Variants of a minibinder against PilT

The binder covers a mostly helical surface of the bacterial twitching motility protein PilT, along with neighbouring loops and short stretches of strand. This surface mixes hydrophobic side chains with charged and polar groups and exposed backbone. The binder, 89 residues long, meets it with its first two helices.

The target sequence, which may be a single domain of the protein: MSGSAPFLLDTHVVVWAVHEPDRLSTHARALITDVRHELLVSAASAWELATKSRVGKLPGGELLVATFEQQVAALGATLVDITPQDAILAGGFAWSHRDPFDRMLAAQALTRSGVLVTADPALTALAAVPTVW

The starting binder: MTREEFIEFYTEALKLNVDPHFEQNDVNDIPKFKGFLTFALANNARAIRKELGIEDDEEVKEILEEVLKRLGEKLKDEYRKALEKALAQ

Predicted complex (target, then binder):
Amino acid sequence: MSGSAPFLLDTHVVVWAVHEPDRLSTHARALITDVRHELLVSAASAWELATKSRVGKLPGGELLVATFEQQVAALGATLVDITPQDAILAGGFAWSHRDPFDRMLAAQALTRSGVLVTADPALTALAAVPTVW
Amino acid sequence: MTREEFIEFYTEALKLNVDPHFEQNDVNDIPKFKGFLTFALANNARAIRKELGIEDDEEVKEILEEVLKRLGEKLKDEYRKALEKALAQ
């Protein structure tokens, strides 16, 4: 295995990296473009984006949803599946936060010994998961 | 993925992001487009190194130049001219 932890991008970071990179922090932009880092994008983010697009909460996001795999490849990131282990952890770990997408991202960062790239205060406050912004 | 397949795939992926950028922003705001493009190309460079196993900077540059050439051929004239201005700076 490579010597460094992988970086799992939260859903908003994926959207900004593809569409509005000037909304990323300077640190996140440097991190995402560094060829030595392994970047991961979760299938949970595809689910979140498709859900938000369906309910009208992702204006102009239909193309991103339709081309999700191609966009992840263009970032140089690896798309990761949701495993039963990920799902069981996401559903059960002791955290009062109810958002299933955030819970899945946190769980996947843990199961892969990774760091979650996020500006979301709920995720940065979760001590069990290393985060960077 | 072969080199040719990679170039075509990433040309199309880049176009999918460039067209909406110009639809949503002033085509004449070259600094904003250049910032966007620089970030996108850095990600493409990462993808080249990862998928093709290429470590040589000049070889990565050659591939990116071909991607940009094909992108220019696929863009409508207004957008292609903005691309050319961004690359000249």

Every structure and outcome described here is a model prediction, and none comes from an experiment. Each mutant carries one change to the binder and is compared with the parent sequence, meaning the best design up to that point.

In the starting binder, leucine in place of Phe39 reduces predicted binding. Phe39, on the second helix, lies against Ala17, Pro21, Leu24, Arg29, Ile32 and Thr33 of the target. Leucine is also hydrophobic, but may be too small to cover this patch. The model cannot place the mutant reliably, so its contacts are unknown, and Phe39 stays.

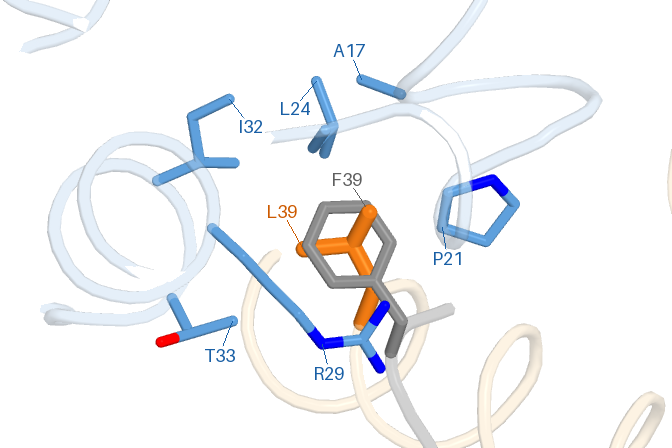
Leucine in place of Phe39 near target Ala17, Pro21, Leu24, Arg29, Ile32 and Thr33, with the old side chain gray, the new one orange and target residues blue. Only one of the repeated predictions is pictured each time, with dashes for its possible hydrogen bonds; a bond that most other predictions lack is treated as absent in the text.

For arginine in place of Ala42, the model expects binding to fall. The alanine, on the second helix, rests against target Thr33. A long, charged side chain may fit poorly there, though there is no dependable structure of the mutant complex to check this against. Alanine is retained.

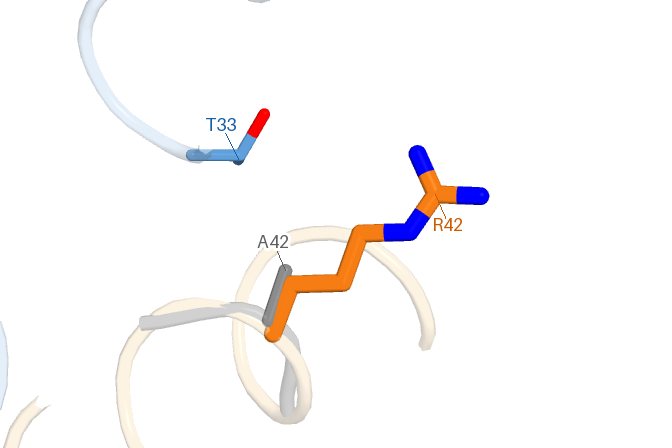
Arginine in place of Ala42, beside target Thr33.

Bearing glutamine in place of Lys32, the binder is predicted to bind less strongly. This second-helix lysine only grazes target Asp22, but opposite charges attract without close contact, and glutamine would forfeit that attraction. The mutant's placement is uncertain, so this remains an inference. The change is dropped.

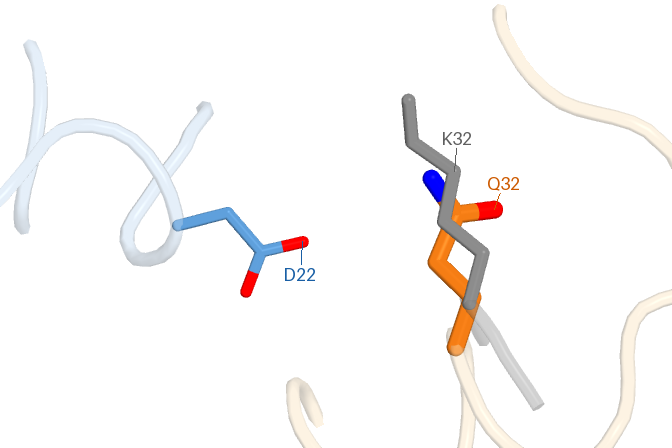
Glutamine in place of Lys32, near target Asp22.

With lysine in place of Phe36, the binder is expected to underperform the parent sequence. The phenylalanine ring, on the second helix, lies against target Pro21, a commonly favorable pairing. A flexible, charged lysine is probably a poor substitute, although the model settles on no clear bound arrangement for it. Phe36 remains.

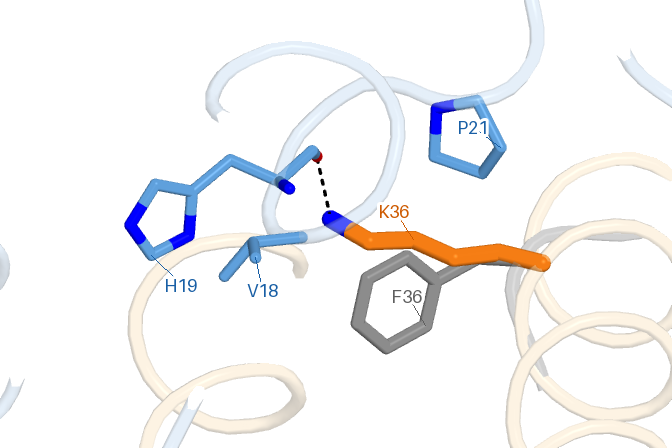
Lysine in place of Phe36, with target Val18, His19 and Pro21.

Introduced into the parent sequence, lysine in place of Gln24 produces essentially no net change in predicted binding. The glutamine, on the first helix, has no lasting contact with the target, whereas lysine forms a salt bridge with target Glu20. The new pair may only just repay the cost of shedding water and fixing a flexible side chain. The parent sequence stands.

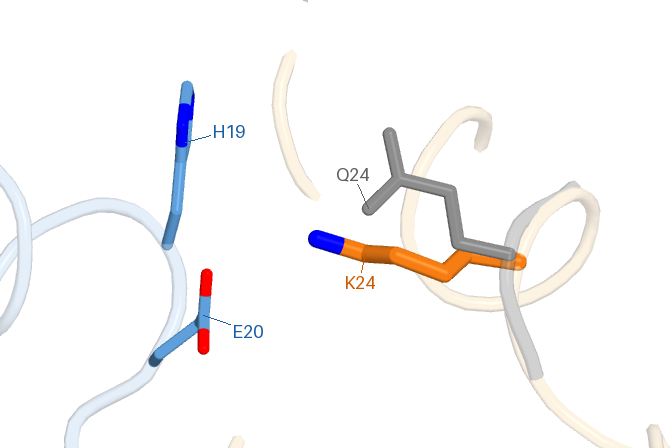
Lysine in place of Gln24, near target His19 and Glu20.

In this binder, asparagine in place of Lys32 reduces modelled binding and is set aside. As with glutamine, no trustworthy complex emerges. Both amides remove a positive charge near target Asp22, which may be their shared weakness.

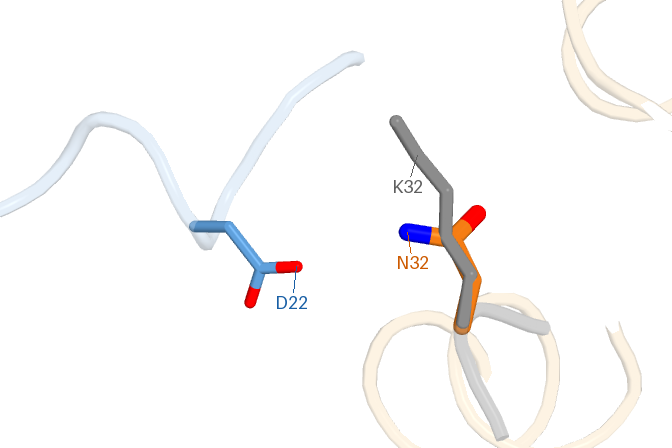
Asparagine in place of Lys32, near target Asp22.

For glutamine in place of Asn43, the model expects binding to hold about level. Both side chains touch target Leu75 from the second helix, and the longer glutamine also hydrogen bonds to its backbone. Binder Lys50 gains a hydrogen bond to the backbone of target Ala77. These bonds bring no clear benefit, perhaps because they replace bonds to water, and Asn43 is kept.

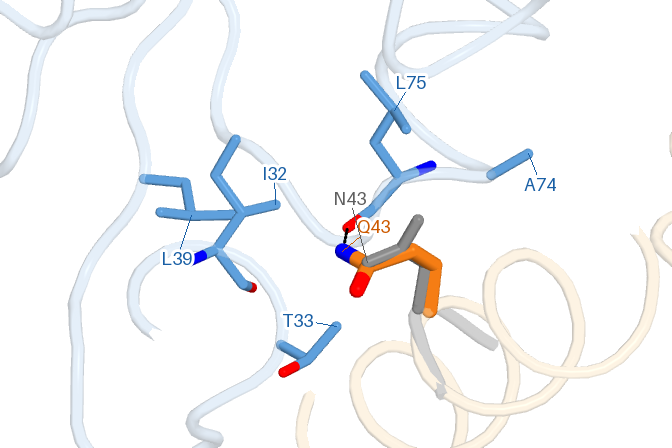
Glutamine in place of Asn43, among target Ile32, Thr33, Leu39, Ala74 and Leu75.

Bearing histidine in place of Pro20, the binder is predicted to bind far more strongly. The proline, in the first helix, only brushes target His19 and Leu63, while histidine settles against both and reaches target Gly60. Elsewhere, binder Lys50 gains a hydrogen bond to the backbone of target Ala77, and binder Leu16 loses contact with target Thr67. The larger side chain plausibly fills unused space, and removing a proline may also steady the helix. This mutant becomes the parent sequence.

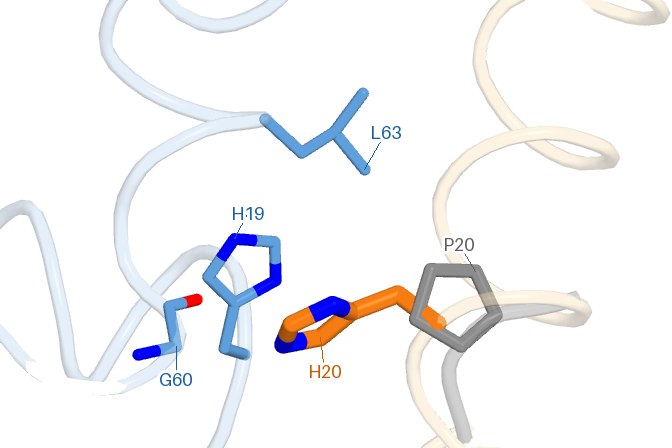
Histidine in place of Pro20, with target His19, Gly60 and Leu63.

With histidine in place of Lys32, the binder is expected to fall short of the parent sequence. In the current parent, Lys32 forms a salt bridge with target Asp22. Histidine, shorter and mostly uncharged at neutral pH, makes only a hydrogen bond to it. Together with the glutamine and asparagine mutants, this suggests that the positive charge matters, and lysine stays.

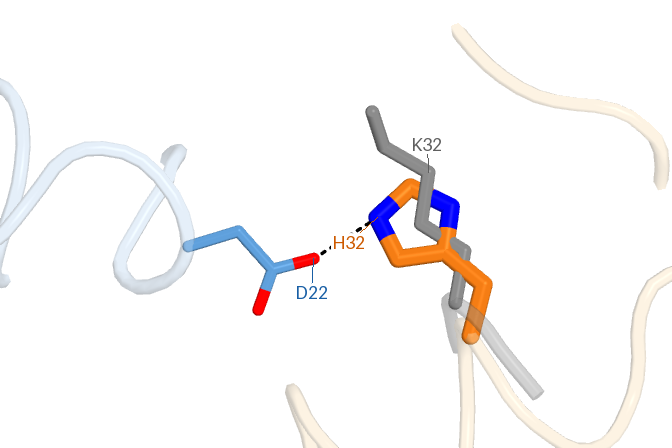
Histidine in place of Lys32, near target Asp22.

Introduced into the parent sequence, aspartate in place of Gly35 produces a gain in predicted binding. The glycine, on the second helix, has no consistent partner on the target, while aspartate forms a salt bridge with target Arg29. That pairing probably contributes, and replacing a flexible glycine may also favor the helix. Asp35 is carried forward alongside His20.

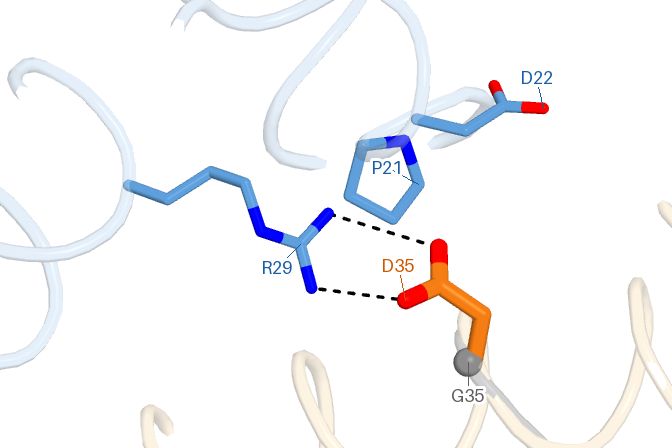
Aspartate in place of Gly35, with target Pro21, Asp22 and Arg29.

In this binder, lysine in place of Glu84 does not appreciably alter computed binding. The position lies on the fourth helix, and neither side chain engages the target. A hydrogen bond appears between binder Asn44 and the backbone of target Ala74, with no evident link to the change. Glu84 is retained.

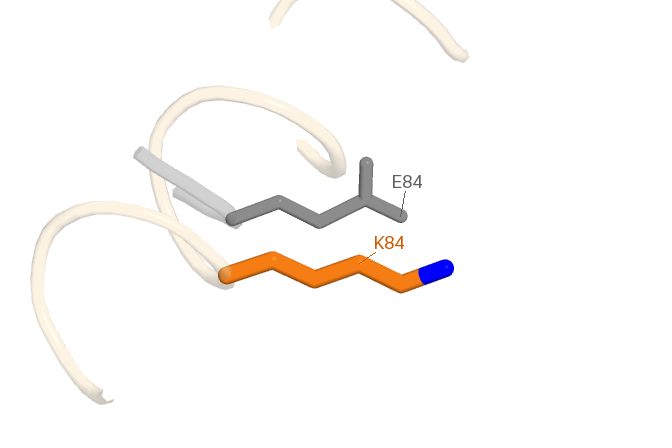
Lysine in place of Glu84, with no target residue near enough to show.

For glutamine in place of Phe39, the model expects binding to fall. Of the target patch under the ring, glutamine touches only Pro21. Nearby, binder Asn43 gains a hydrogen bond to the backbone of target Ala17. Binder Arg46 shifts a backbone bond from target Ile32 to Leu75, and trades contact with target Val35 and Gly76 for Thr33. These adjustments apparently cannot make up for the lost hydrophobic packing, and the change is dropped.

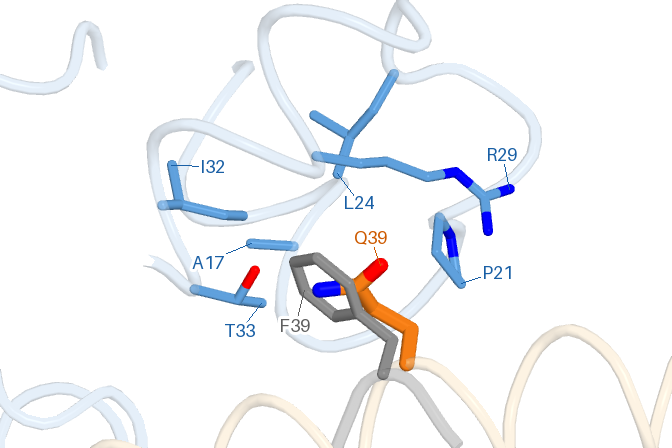
Glutamine in place of Phe39, with target Ala17, Pro21, Leu24, Arg29, Ile32 and Thr33.

Bearing leucine in place of Arg46, the binder is predicted to bind less strongly. From the second helix, arginine hydrogen bonds to the backbone of target Ile32, Asp34 and His37, and lies against Val35, Leu39 and Gly76. Leucine keeps only the contacts with Val35 and Gly76. Binder Lys50 also moves its hydrogen bonds from target Ala77 and Thr78 to His37 and Gly76. The exposed target backbone seems to need donors that a leucine side chain lacks, and Arg46 stays.

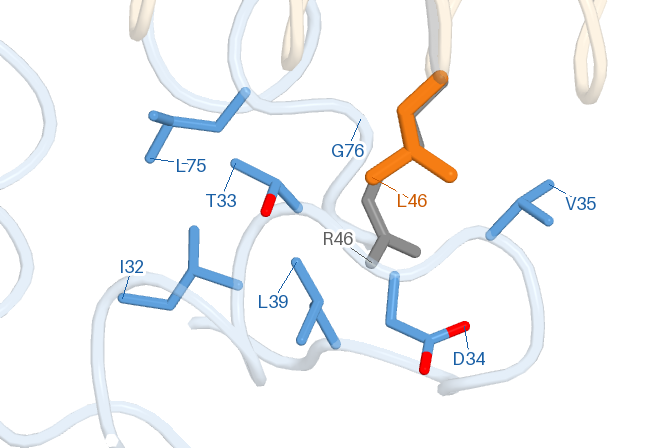
Leucine in place of Arg46, among target Ile32, Thr33, Asp34, Val35, Leu39, Leu75 and Gly76.

With valine in place of Phe39, the binder is expected to underperform the parent sequence. Valine still touches target Pro21, Arg29 and Thr33 but loses the hydrophobic Ala17, Leu24 and Ile32, probably for lack of reach. Binder Arg46 gains a hydrogen bond to the backbone of target Leu75, evidently too little to compensate. Valine is not adopted.

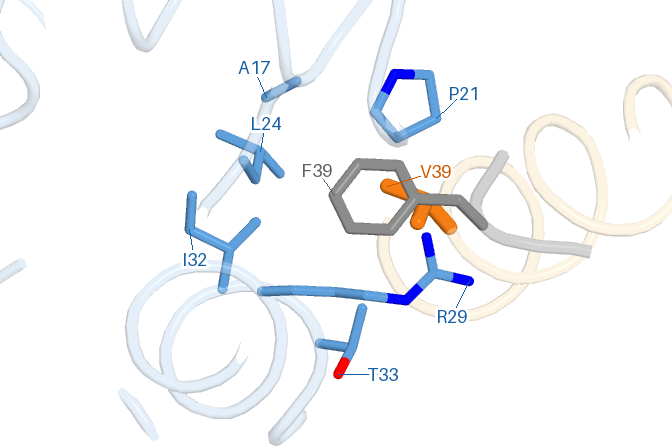
Valine in place of Phe39, with target Ala17, Pro21, Leu24, Arg29, Ile32 and Thr33.

Introduced into the parent sequence, isoleucine in place of Phe39 produces a large loss in predicted binding. It touches the same target residues as valine, and binder Arg46 gains the same bond, but binder His20 also loses contact with target Gly60. The branched side chain may seat the binder differently, though the contacts do not fully explain the size of the loss. Phenylalanine is kept.

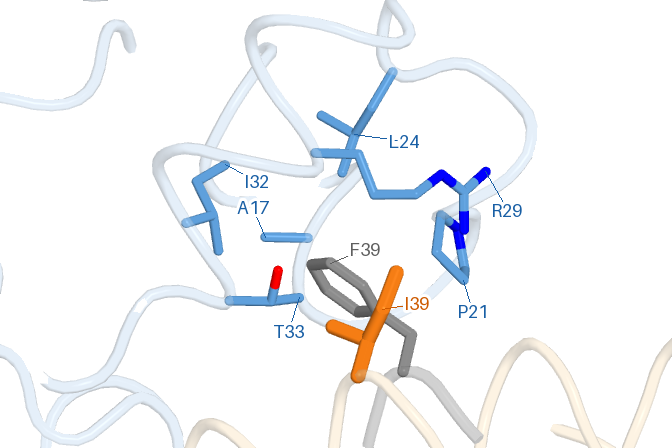
Isoleucine in place of Phe39, with target Ala17, Pro21, Leu24, Arg29, Ile32 and Thr33.

In this binder, which now carries His20 and Asp35, leucine in place of Phe39 sharply reduces modelled binding. Leucine reaches target Ala17, Pro21 and Thr33 but not Leu24, Arg29 or Ile32. New hydrogen bonds, between the backbone of binder Asp35 and target Arg29 and between binder Arg46 and the backbone of target Leu75, do not rescue it. Every replacement for Phe39 in this parent loses target Leu24 and Ile32, suggesting that the ring is needed to span the patch. Phe39 stays.

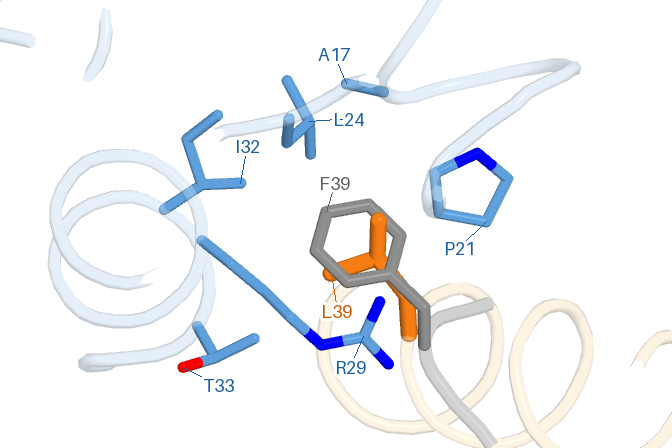
Leucine in place of Phe39, with target Ala17, Pro21, Leu24, Arg29, Ile32 and Thr33.

For glutamate in place of Asp35, the model expects binding to fall. Both acids form a salt bridge with target Arg29, so the contacts do not explain the difference. The longer side chain may be more costly to hold in position. Aspartate remains.

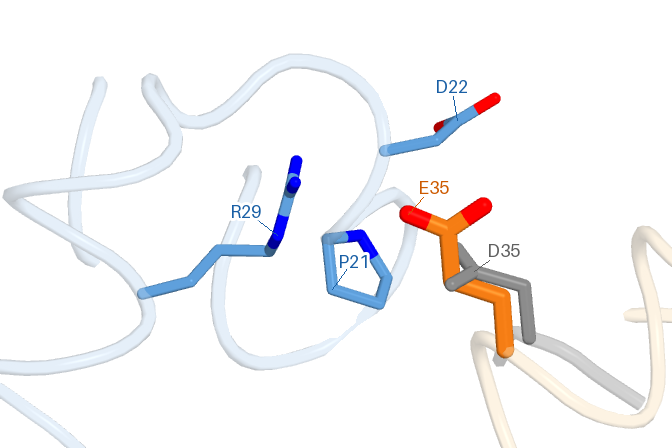
Glutamate in place of Asp35, with target Pro21, Asp22 and Arg29.

Bearing leucine in place of Tyr10, the binder is predicted to bind more strongly. The tyrosine, on the first helix, touches target Ala73 and Ala74 and hydrogen bonds to the Ala73 backbone. Leucine keeps only the Ala74 contact, but binder Asn44 now bonds to the backbone of that alanine and binder Ala47 rests against it. The smaller side chain may let the second helix sit closer to the target. Leu10 joins the parent sequence.

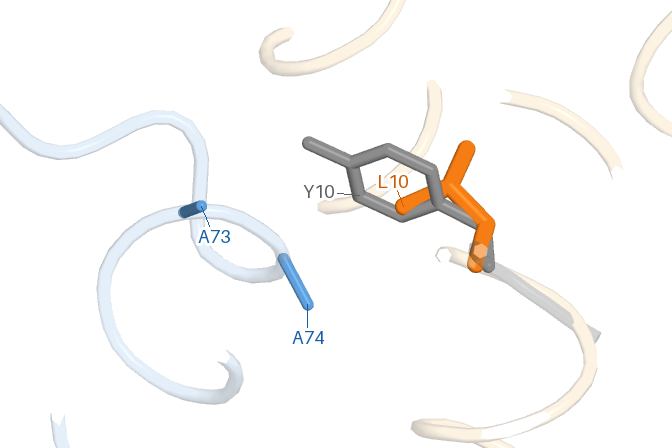
Leucine in place of Tyr10, beside target Ala73 and Ala74.

With leucine in place of Ala42, the binder is expected to track the parent sequence closely. Leucine touches target Thr33 just as alanine does and finds no further partner. Some extra bulk is therefore tolerated, so the earlier result with arginine may reflect its charge or greater length. Ala42 is kept.

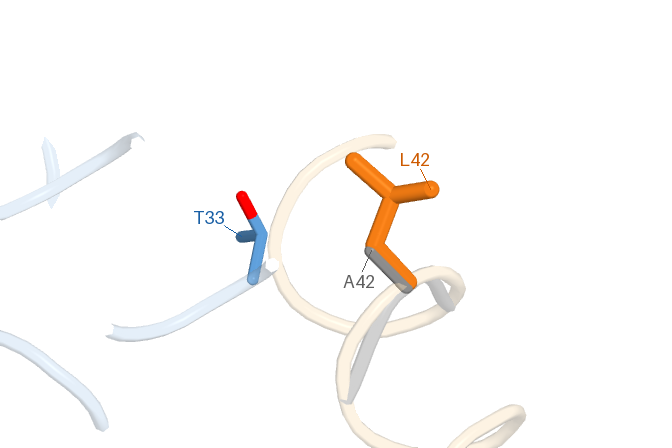
Leucine in place of Ala42, beside target Thr33.

The best design overall carries leucine in place of Tyr10, histidine in place of Pro20 and aspartate in place of Gly35. It is predicted to bind far better than the starting binder, and its interface is modelled with confidence.

Its sequence: MTREEFIEFLTEALKLNVDHHFEQNDVNDIPKFKDFLTFALANNARAIRKELGIEDDEEVKEILEEVLKRLGEKLKDEYRKALEKALAQ

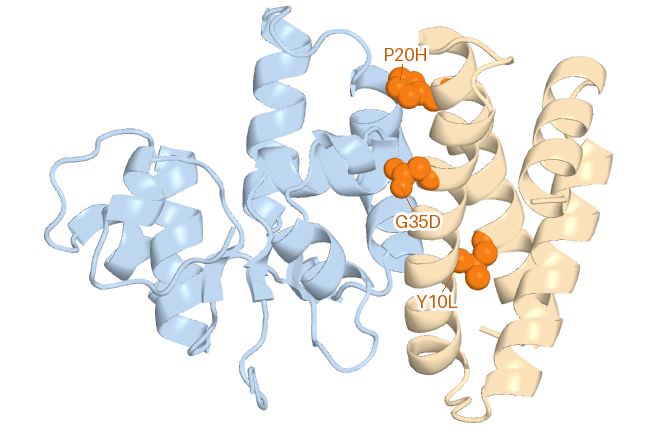
The whole final complex, with the target pale blue, the binder pale orange and the changed side chains Leu10, His20 and Asp35 as orange spheres.

On the binder's first helix, the predictions favor histidine over proline at position 20, against target His19, Gly60 and Leu63, and leucine over tyrosine at position 10, beside target Ala74. On the second helix, they favor phenylalanine at position 39, spanning the largely hydrophobic patch that includes target Leu24 and Ile32, and phenylalanine over lysine at position 36, against target Pro21. Around these rings they favor matched polar partners: binder Lys32 for target Asp22, binder Asp35 for target Arg29, and binder Arg46 for the target backbone around Ile32 and Asp34.

The predictions argue against smaller aliphatic or polar side chains at binder position 39, losing the positive charge at 32, lengthening the acid at 35, and placing arginine at 42 or leucine at 46. They are indifferent to the extra polar contacts tried at 24 and 43, to leucine at 42 and to charge reversal at 84. What they favor against this surface is broad packing by ring side chains, bordered by charged residues of suitable sign and length.